Antibody recognition of a Streptomyces DUF6968 protein

A binding site that mixes hydrocarbon with charge poses a double problem. A partner must cover the nonpolar surface while compensating each polar group that it deprives of water. The target here, a DUF6968 domain-containing protein from Streptomyces, offers such a site: largely nonpolar helical patches, together with a strand bearing both acidic and basic side chains. The binder is an antibody Fv. All structures and effects described are computed predictions, with no confirmation from experiment.

Target sequence: MTGGSVVDIQLGEVIAHRDVVADRKDGSSFPVAVRLWAPRRDSDPAGDWVCPCRLDGLGESRVWMIHGIDAVQALQLAFVCLKGQLAAVAEEEGLTFTWLGESGLAPGDVLG

Starting design: VH: QVQLQQSGADLVRPGASVKLSCTASGFTITIYDMHWVKQRPEQGLEWIGRINPLDGVTKYAPKFQDKATLTADTSSNTAYLQLSSLTSEDTAVYYCGREESPTSWGQGTTLTVSS VL: DIVMTQSQKLMSTSVGDRVSITCKASQIAYMLVAWYQQKPGQSPKPLIYLAVVRHTGVPDRFTGSGSGTDFTLTINNVQSDDLADYFCLQDASVRYTFGAGTKLELK

Here is the predicted structure of the unmutated complex.
Amino acid sequence: MTGGSVVDIQLGEVIAHRDVVADRKDGSSFPVAVRLWAPRRDSDPAGDWVCPCRLDGLGESRVWMIHGIDAVQALQLAFVCLKGQLAAVAEEEGLTFTWLGESGLAPGDVLG
Amino acid sequence: QVQLQQSGADLVRPGASVKLSCTASGFTITIYDMHWVKQRPEQGLEWIGRINPLDGVTKYAPKFQDKATLTADTSSNTAYLQLSSLTSEDTAVYYCGREESPTSWGQGTTLTVSS
Amino acid sequence: DIVMTQSQKLMSTSVGDRVSITCKASQIAYMLVAWYQQKPGQSPKPLIYLAVVRHTGVPDRFTGSGSGTDFTLTINNVQSDDLADYFCLQDASVRYTFGAGTKLELK
């Protein structure tokens, strides 16, 4: 089993993940992965909760550190960020998604 | 305790290069993209680019593609902005910041390019 | 690149007023917009992220609204401490862009 990147190890345990296929208009496809880590307190004494989240396969691998007033809000906002990021790149590159054998999915269908 | 400490003000001559630093404390830059922003006197904010400190992958605004080079040294927890072929148009305050949501900014480095 | 247009470069207001600062994206930015406050000689201070969420410590008289292409920062009951420059930023693209800024000053 290939381990995650050094960044993945520093973020701890993945609490949610989903692998989908991104489908281009020309018929080609490529894998896309969504990952979220457990929300945790920021190290700053006055800090928020932070929910790390990540998208892979879309030209670069980026981790967003999504803050919220508590763990629930941080998690909810991480999904808002991920949906927005998926939607932005799908619009720019003309992508739809396939998940569990169903194709033609929009970003909202991928992340609820 | 999250802080970004930027290098001190600098006065340089046209045609030279300069390397500005941004050292993080209270967090490890390996898990945060680091951004750089330029602000000329009495003007708005211009995004220069970002770097992923772990793998060194960068993105630049087109206007800075041939002007700026972003690097990072994870062992010193420091991000760098190098500016080349300096002109008076490069006279500005330069800010570093970690990933935008929410952003923790450095105090800024004033660069003056003068003969 | 996505152009962020703040059509109001300068807005004059009075303490106690309600002010709305607008920002329009040239392409759909979904919820991926932030607002910053900057006072003279200071670093930009985050106010709003994901278009609508206040950053910790920001007074609740600051609200963000909008999605898609039209975004608004509203300041209710303006205080003298709110007199500053305000910038929107989009991070929907791999290349970030700021609006040109809106200066808020007293009448």

Numbering is sequential along each chain and follows no antibody scheme. Antibody residues are marked heavy or light, and all others belong to the target.

At the start, heavy Thr30, Ile31 and Leu54 meet the target helix carrying Val6, Val7 and Gln10. On the target strand, Arg62 forms salt bridges with heavy Asp33 and heavy Glu99, while Glu60 pairs with heavy Arg50. The light chain covers the helix from Leu77 to Ala88. Each new design is made from, and compared with, the best so far, called the working design.

Heavy T30Y + L54F reduces predicted binding. Heavy Thr30 donates or accepts a hydrogen bond at Gln10, whereas the tyrosine only rests against Gln10 and Val6. The phenylalanine covers Val6 and Val7, as the leucine does, and heavy Glu100 gains contact with His67. The lost hydrogen bond or the added bulk may be responsible, and neither replacement is kept.

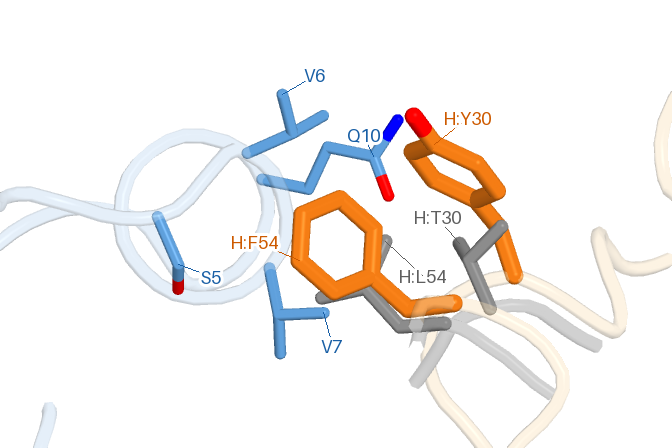
Heavy T30Y + L54F beside target Val6, Val7 and Gln10, with old side chains gray, new ones orange and target residues blue. These views use one predicted model apiece and draw its polar contacts as dashes; the text follows the consensus of the predictions, so the two can differ.

With heavy N52V + light L50M, the antibody is far less likely to bind, by the model. In the working design, heavy Asn52 grazes Ser61, and light Leu50 sits against Leu77 and Cys81. The variant cannot be placed reliably on the target, so the cost of losing an amide cannot be separated from that of a more flexible side chain on the helix.

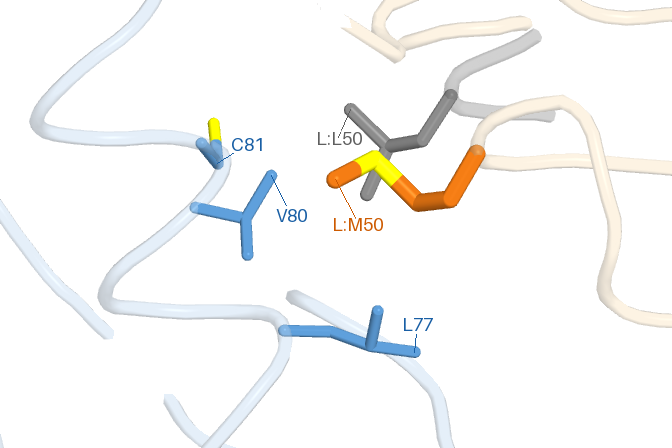
Light L50M near target Leu77, Val80 and Cys81.

Heavy I31L + L54D improves predicted binding and becomes the working design. Heavy Ile31 contacts Gln10 and Met65, while the leucine contacts Val7 and Gln10. At heavy position 54, aspartate gives up Val6 but stays against Val7. Leucine's different branching may fit the helix better, or a small polar group may suit the edge of the patch, but the pair shares the credit.

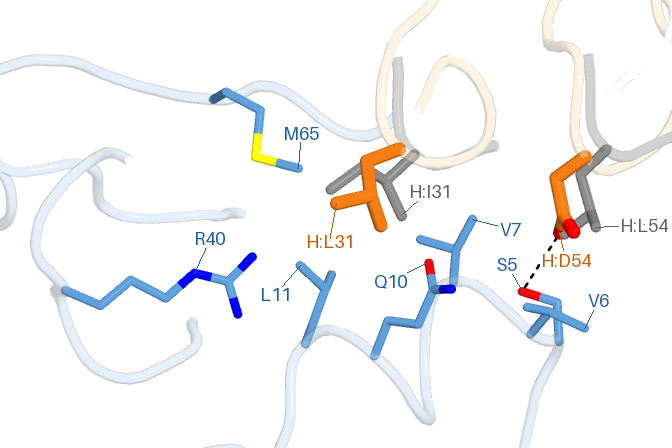
Heavy I31L + L54D with target Val6, Val7, Gln10 and Met65.

Predicted binding is greatly reduced by heavy L31E + V57I. The glutamate keeps only faint contact with Val7 and Gln10, where leucine is well seated, while the isoleucine draws closer to Glu60 than valine does. A likely explanation is that a carboxylate is costly to dehydrate against this partly nonpolar surface, although the isoleucine may contribute.

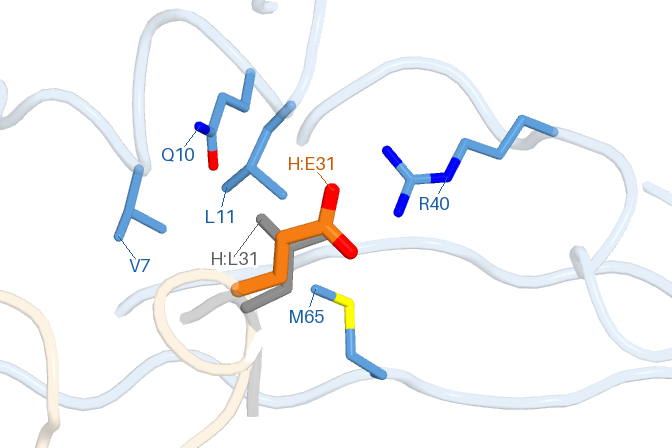
Heavy L31E among target Val7, Gln10 and Met65.

Heavy L31D + R50N makes binding much less likely, by the model. No dependable complex emerges. The replacements remove both the leucine lying on Val7 and Gln10 and the positive charge paired with Glu60. Heavy Arg50 lies close to the like-charged Arg62, but any relief from that repulsion appears insufficient.

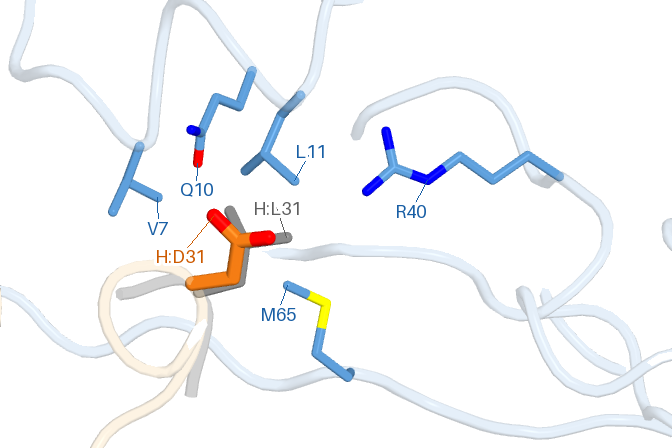
Heavy L31D, overlaid on the earlier design's pose, near target Val7, Gln10 and Met65.

For light Y30I + V53L, predicted binding is sharply reduced, and the binding geometry becomes uncertain. Light Tyr30 lies over Ala87 and Ala88 and hydrogen-bonds to Glu91 and the backbone of Ala87. An isoleucine side chain can make neither bond, which may explain the loss. Reshaping light Val53, which touches Leu77, could also matter.

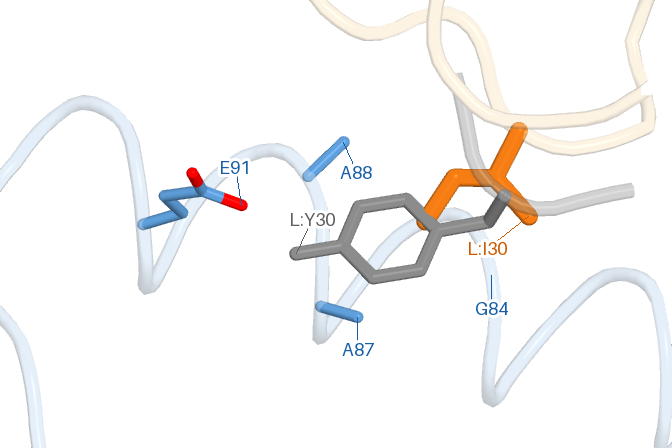
Light Y30I beside target Ala87, Ala88 and Glu91.

The model rates heavy R50K + light Y96W as far less likely to bind and finds no convincing arrangement for it. Both original residues serve the charged strand: heavy Arg50 bridges to Glu60 and leans on Arg62, to which light Tyr96 hydrogen-bonds. Lysine retains the charge and tryptophan the aromatic character, so the flat guanidinium group, the hydroxyl or the precise fit of either residue seems to matter.

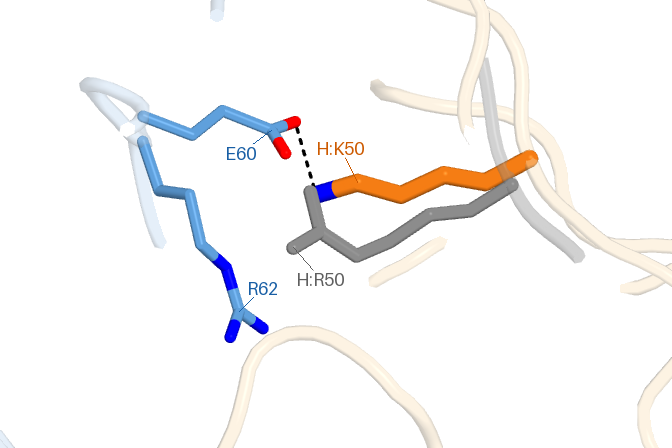
Heavy R50K with target Glu60 and Arg62.

Heavy Y32I + light Y30R also reduces predicted binding severely. One replaced tyrosine covers Met65, and the other engages Ala87, Ala88 and Glu91. Arginine could in principle pair with Glu91, but there is no trustworthy structure to show this. The loss of either aromatic ring is a plausible cause.

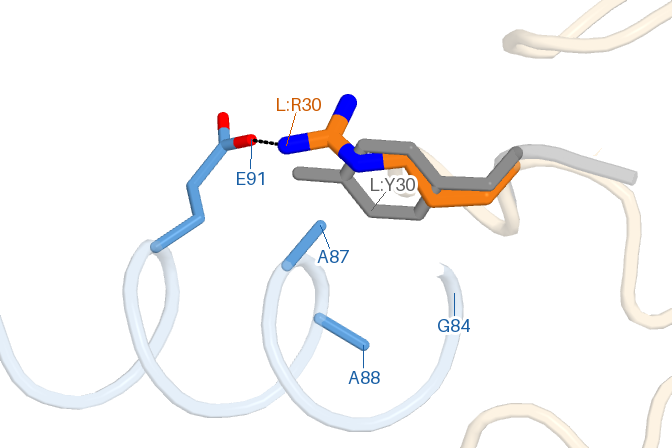
Light Y30R near target Ala87, Ala88 and Glu91.

With heavy R98G + S101R, predicted binding is greatly reduced and the complex is poorly defined. Heavy Arg98 only skims Asp42, but heavy Ser101 fits against Ile66 and hydrogen-bonds to the His67 backbone. Arginine may be too large for that close approach, and glycine may loosen the base of the third heavy-chain loop.

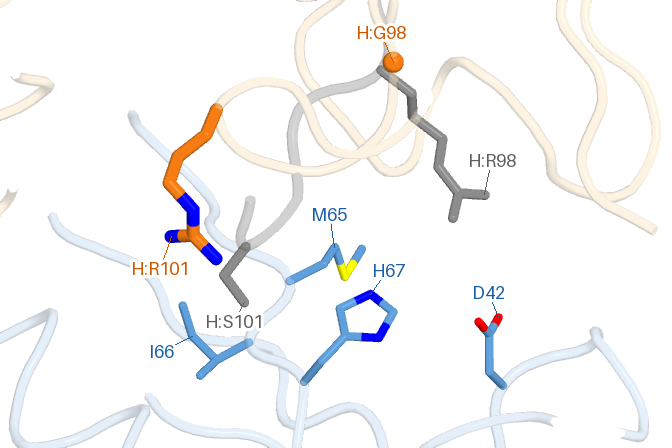
Heavy R98G + S101R, overlaid on the earlier design's pose, with target Asp42, Ile66 and His67.

Heavy T30I + T103V is more likely to bind, by the model, and both replacements are carried forward. Heavy Thr30 by now only brushes the helix, whereas isoleucine settles against Val7, a reasonable match of two aliphatic groups. Heavy position 103 has no persistent target contact before or after. Elsewhere, light Thr56 gains contact with Asp48, and heavy Glu100 loses a hydrogen bond to His67. The new packing may help, but an indirect effect of the valine remains possible.

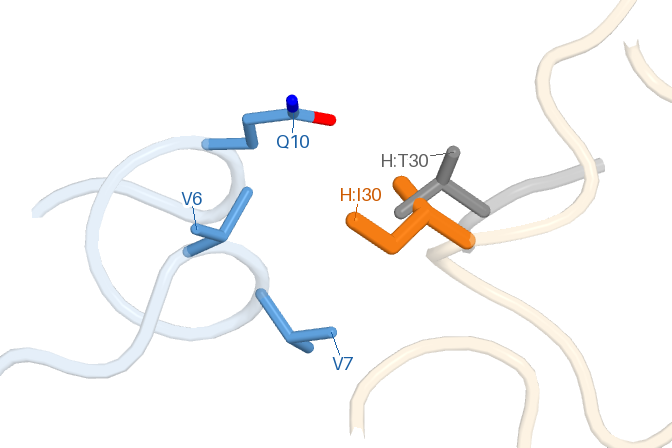
Heavy T30I beside target Val6, Val7 and Gln10.

The single replacement light D91S improves predicted binding and joins the working design. Both residues hydrogen-bond to Gln85 through their backbone, and the only other change is that light Thr56 loses its packing against Asp48. The contacts therefore do not explain the gain. Serine may spare the interface the cost of partly burying a carboxylate that has no salt bridge to the target.

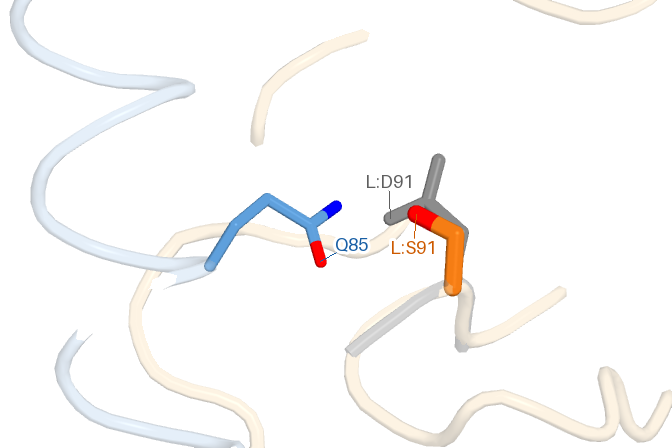
Light D91S next to target Gln85.

Heavy I30V + R50G leaves the antibody much less likely to bind, by the model, with no reliable placement. In the current working design heavy Ile30 touches the helix only lightly, whereas heavy Arg50 still engages Glu60 and Arg62. Removal of the arginine side chain is thus the likelier cause, though it is not tested alone.

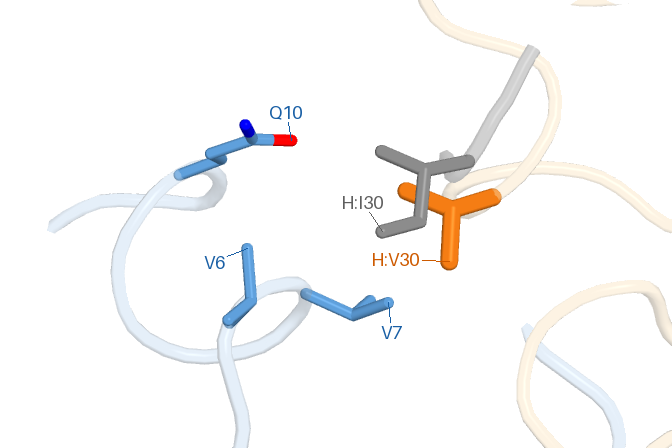
Heavy I30V near target Val6, Val7 and Gln10.

A large reduction in predicted binding follows light Y30V + A92Y, whose contacts cannot be assigned with confidence. Valine lacks the ring that light Tyr30 spreads over Gly84, Ala87 and Ala88, as well as its hydrogen-bonding hydroxyl. Light Ala92 lies just within reach of Gln85 and Ala88, where a tyrosine may not have room.

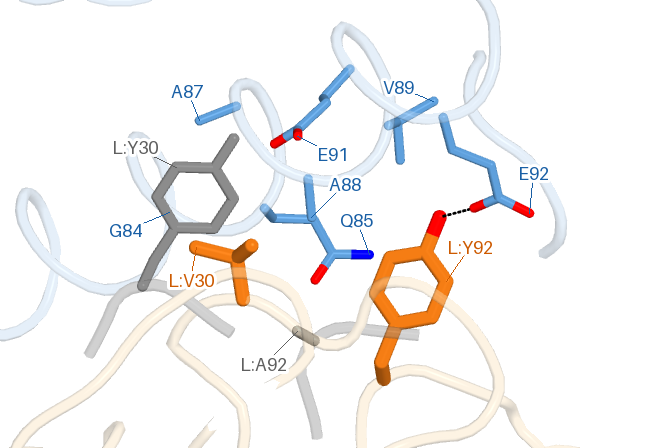
Light Y30V + A92Y along target Gly84, Gln85, Ala87, Ala88 and Glu91.

Heavy T58I + light M31K leaves predicted binding essentially unchanged, and the working design stands. Neither residue at heavy position 58 holds a target contact. Light Lys31 rests on Val80 as methionine does, suggesting that the hydrocarbon stem of lysine can serve the same purpose.

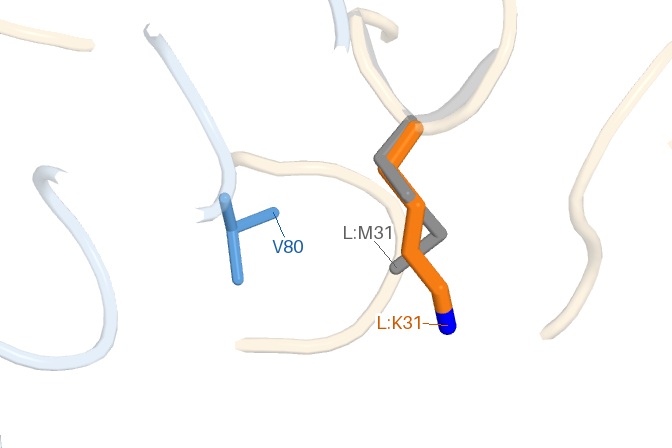
Light M31K beside target Val80.

By the model, heavy S101R + light S93Q is far less likely to bind. Heavy Ser101 hydrogen-bonds to the backbone of Met65 and His67. The arginine bonds to both through its own backbone and adds packing against Trp64 and Ile66, while heavy Glu100 gains contact with Met65. However, it also brings a positive charge near Arg62, and that repulsion may outweigh the added contact. Light position 93 remains at the fringe of Glu92.

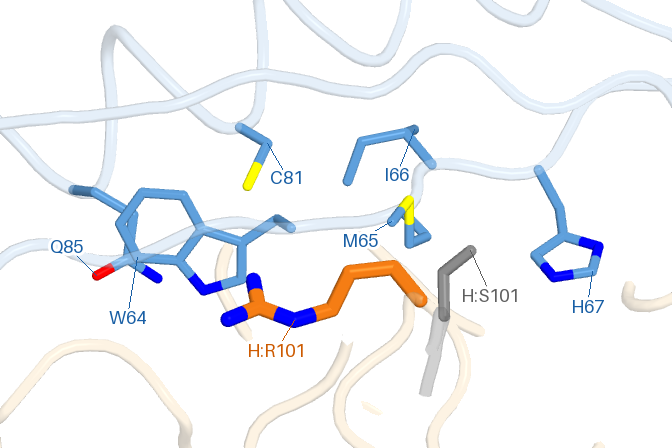
Heavy S101R with target Trp64, Met65, Ile66 and His67.

Light R95P reduces predicted binding. Neither arginine nor proline contacts the target consistently, yet light Ser91 loses its backbone hydrogen bond to Gln85, and light Tyr30 loses contact with Gly84. Proline restricts backbone geometry, so it probably acts by reshaping the loop and displacing its neighbors.

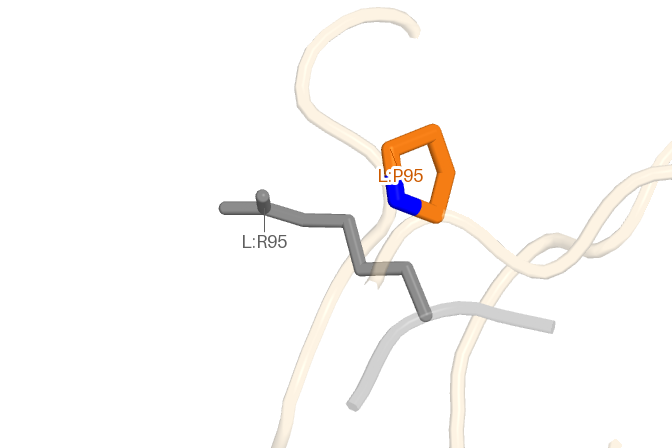
Light R95P, with no target residue close enough to be drawn.

With heavy D54Y + light L50I, predicted binding is strongly reduced. Heavy Asp54 hydrogen-bonds to Ser5 in the working design. Tyrosine keeps the contact with Val7 but trades that bond for packing and backbone hydrogen bonds at Thr2 and Gly3, and heavy Leu31 gains Leu11. Light Ile50 keeps Leu77 but exchanges Cys81 for Val80. Contacts with a potentially mobile chain end may be worth little, or the β-branched isoleucine may fit the helix poorly.

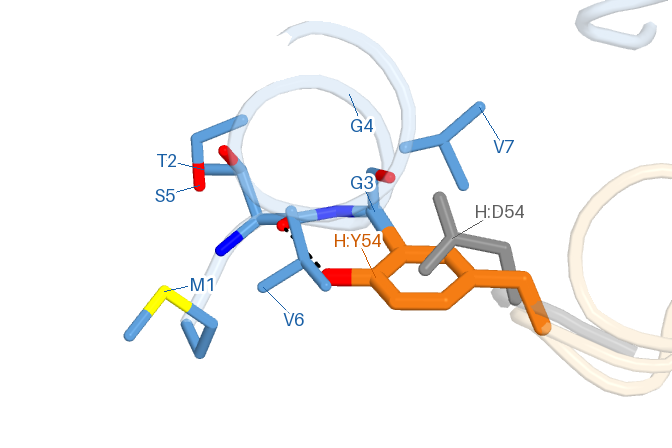
Heavy D54Y near target Thr2, Gly3, Ser5 and Val7.

Light A92T alone makes binding much less likely, by the model. Threonine, like alanine, only grazes Gln85 and Ala88, but light Met31 loses its contact with Val80. These modest changes do not fully explain so large an effect. The branched side chain may disturb the way the light-chain loops fit together.

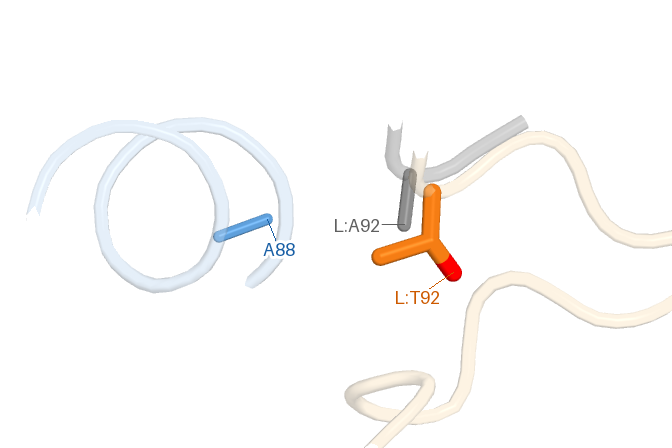
Light A92T beside target Ala88.

The best design overall carries heavy T30I + I31L + L54D + T103V together with light D91S. Its interface is modelled with confidence, and its predicted binding is greatly improved over the start.

Final design: VH: QVQLQQSGADLVRPGASVKLSCTASGFTIILYDMHWVKQRPEQGLEWIGRINPDDGVTKYAPKFQDKATLTADTSSNTAYLQLSSLTSEDTAVYYCGREESPVSWGQGTTLTVSS VL: DIVMTQSQKLMSTSVGDRVSITCKASQIAYMLVAWYQQKPGQSPKPLIYLAVVRHTGVPDRFTGSGSGTDFTLTINNVQSDDLADYFCLQSASVRYTFGAGTKLELK

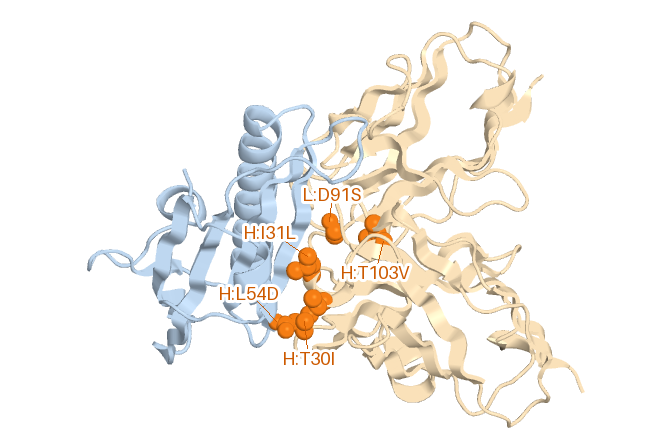
The whole final complex, with the target pale blue, the antibody pale orange and the side chains that differ from the start as orange spheres.

On the target strand, the predictions favor closely matched polar groups. Heavy Asp33 and heavy Glu99 supply carboxylates for Arg62, light Tyr96 adds a hydrogen bond to it, and heavy Arg50 answers Glu60. The small heavy Ser101 and the framework residue light Tyr49 bond to the strand backbone, while heavy Tyr32 covers Met65.

On the helices, they favor aliphatic residues at heavy positions 30 and 31 near Val7, with a short polar residue at heavy position 54 beside Ser5. The light chain does best with tyrosine at position 30 facing Ala87 and Glu91, leucine at 50 against Leu77 and Cys81, neutral serine at 91 and alanine at 92. Only the last two of these preferences rest on single replacements, and the others are inferred from pairs.

The predictions argue against acids at heavy position 31, aromatic rings at heavy 54, arginine at heavy 101, added bulk at light 92 and proline at light 95. Additional contact is no assurance of better predicted binding when it costs a hydrogen bond or brings like charges together.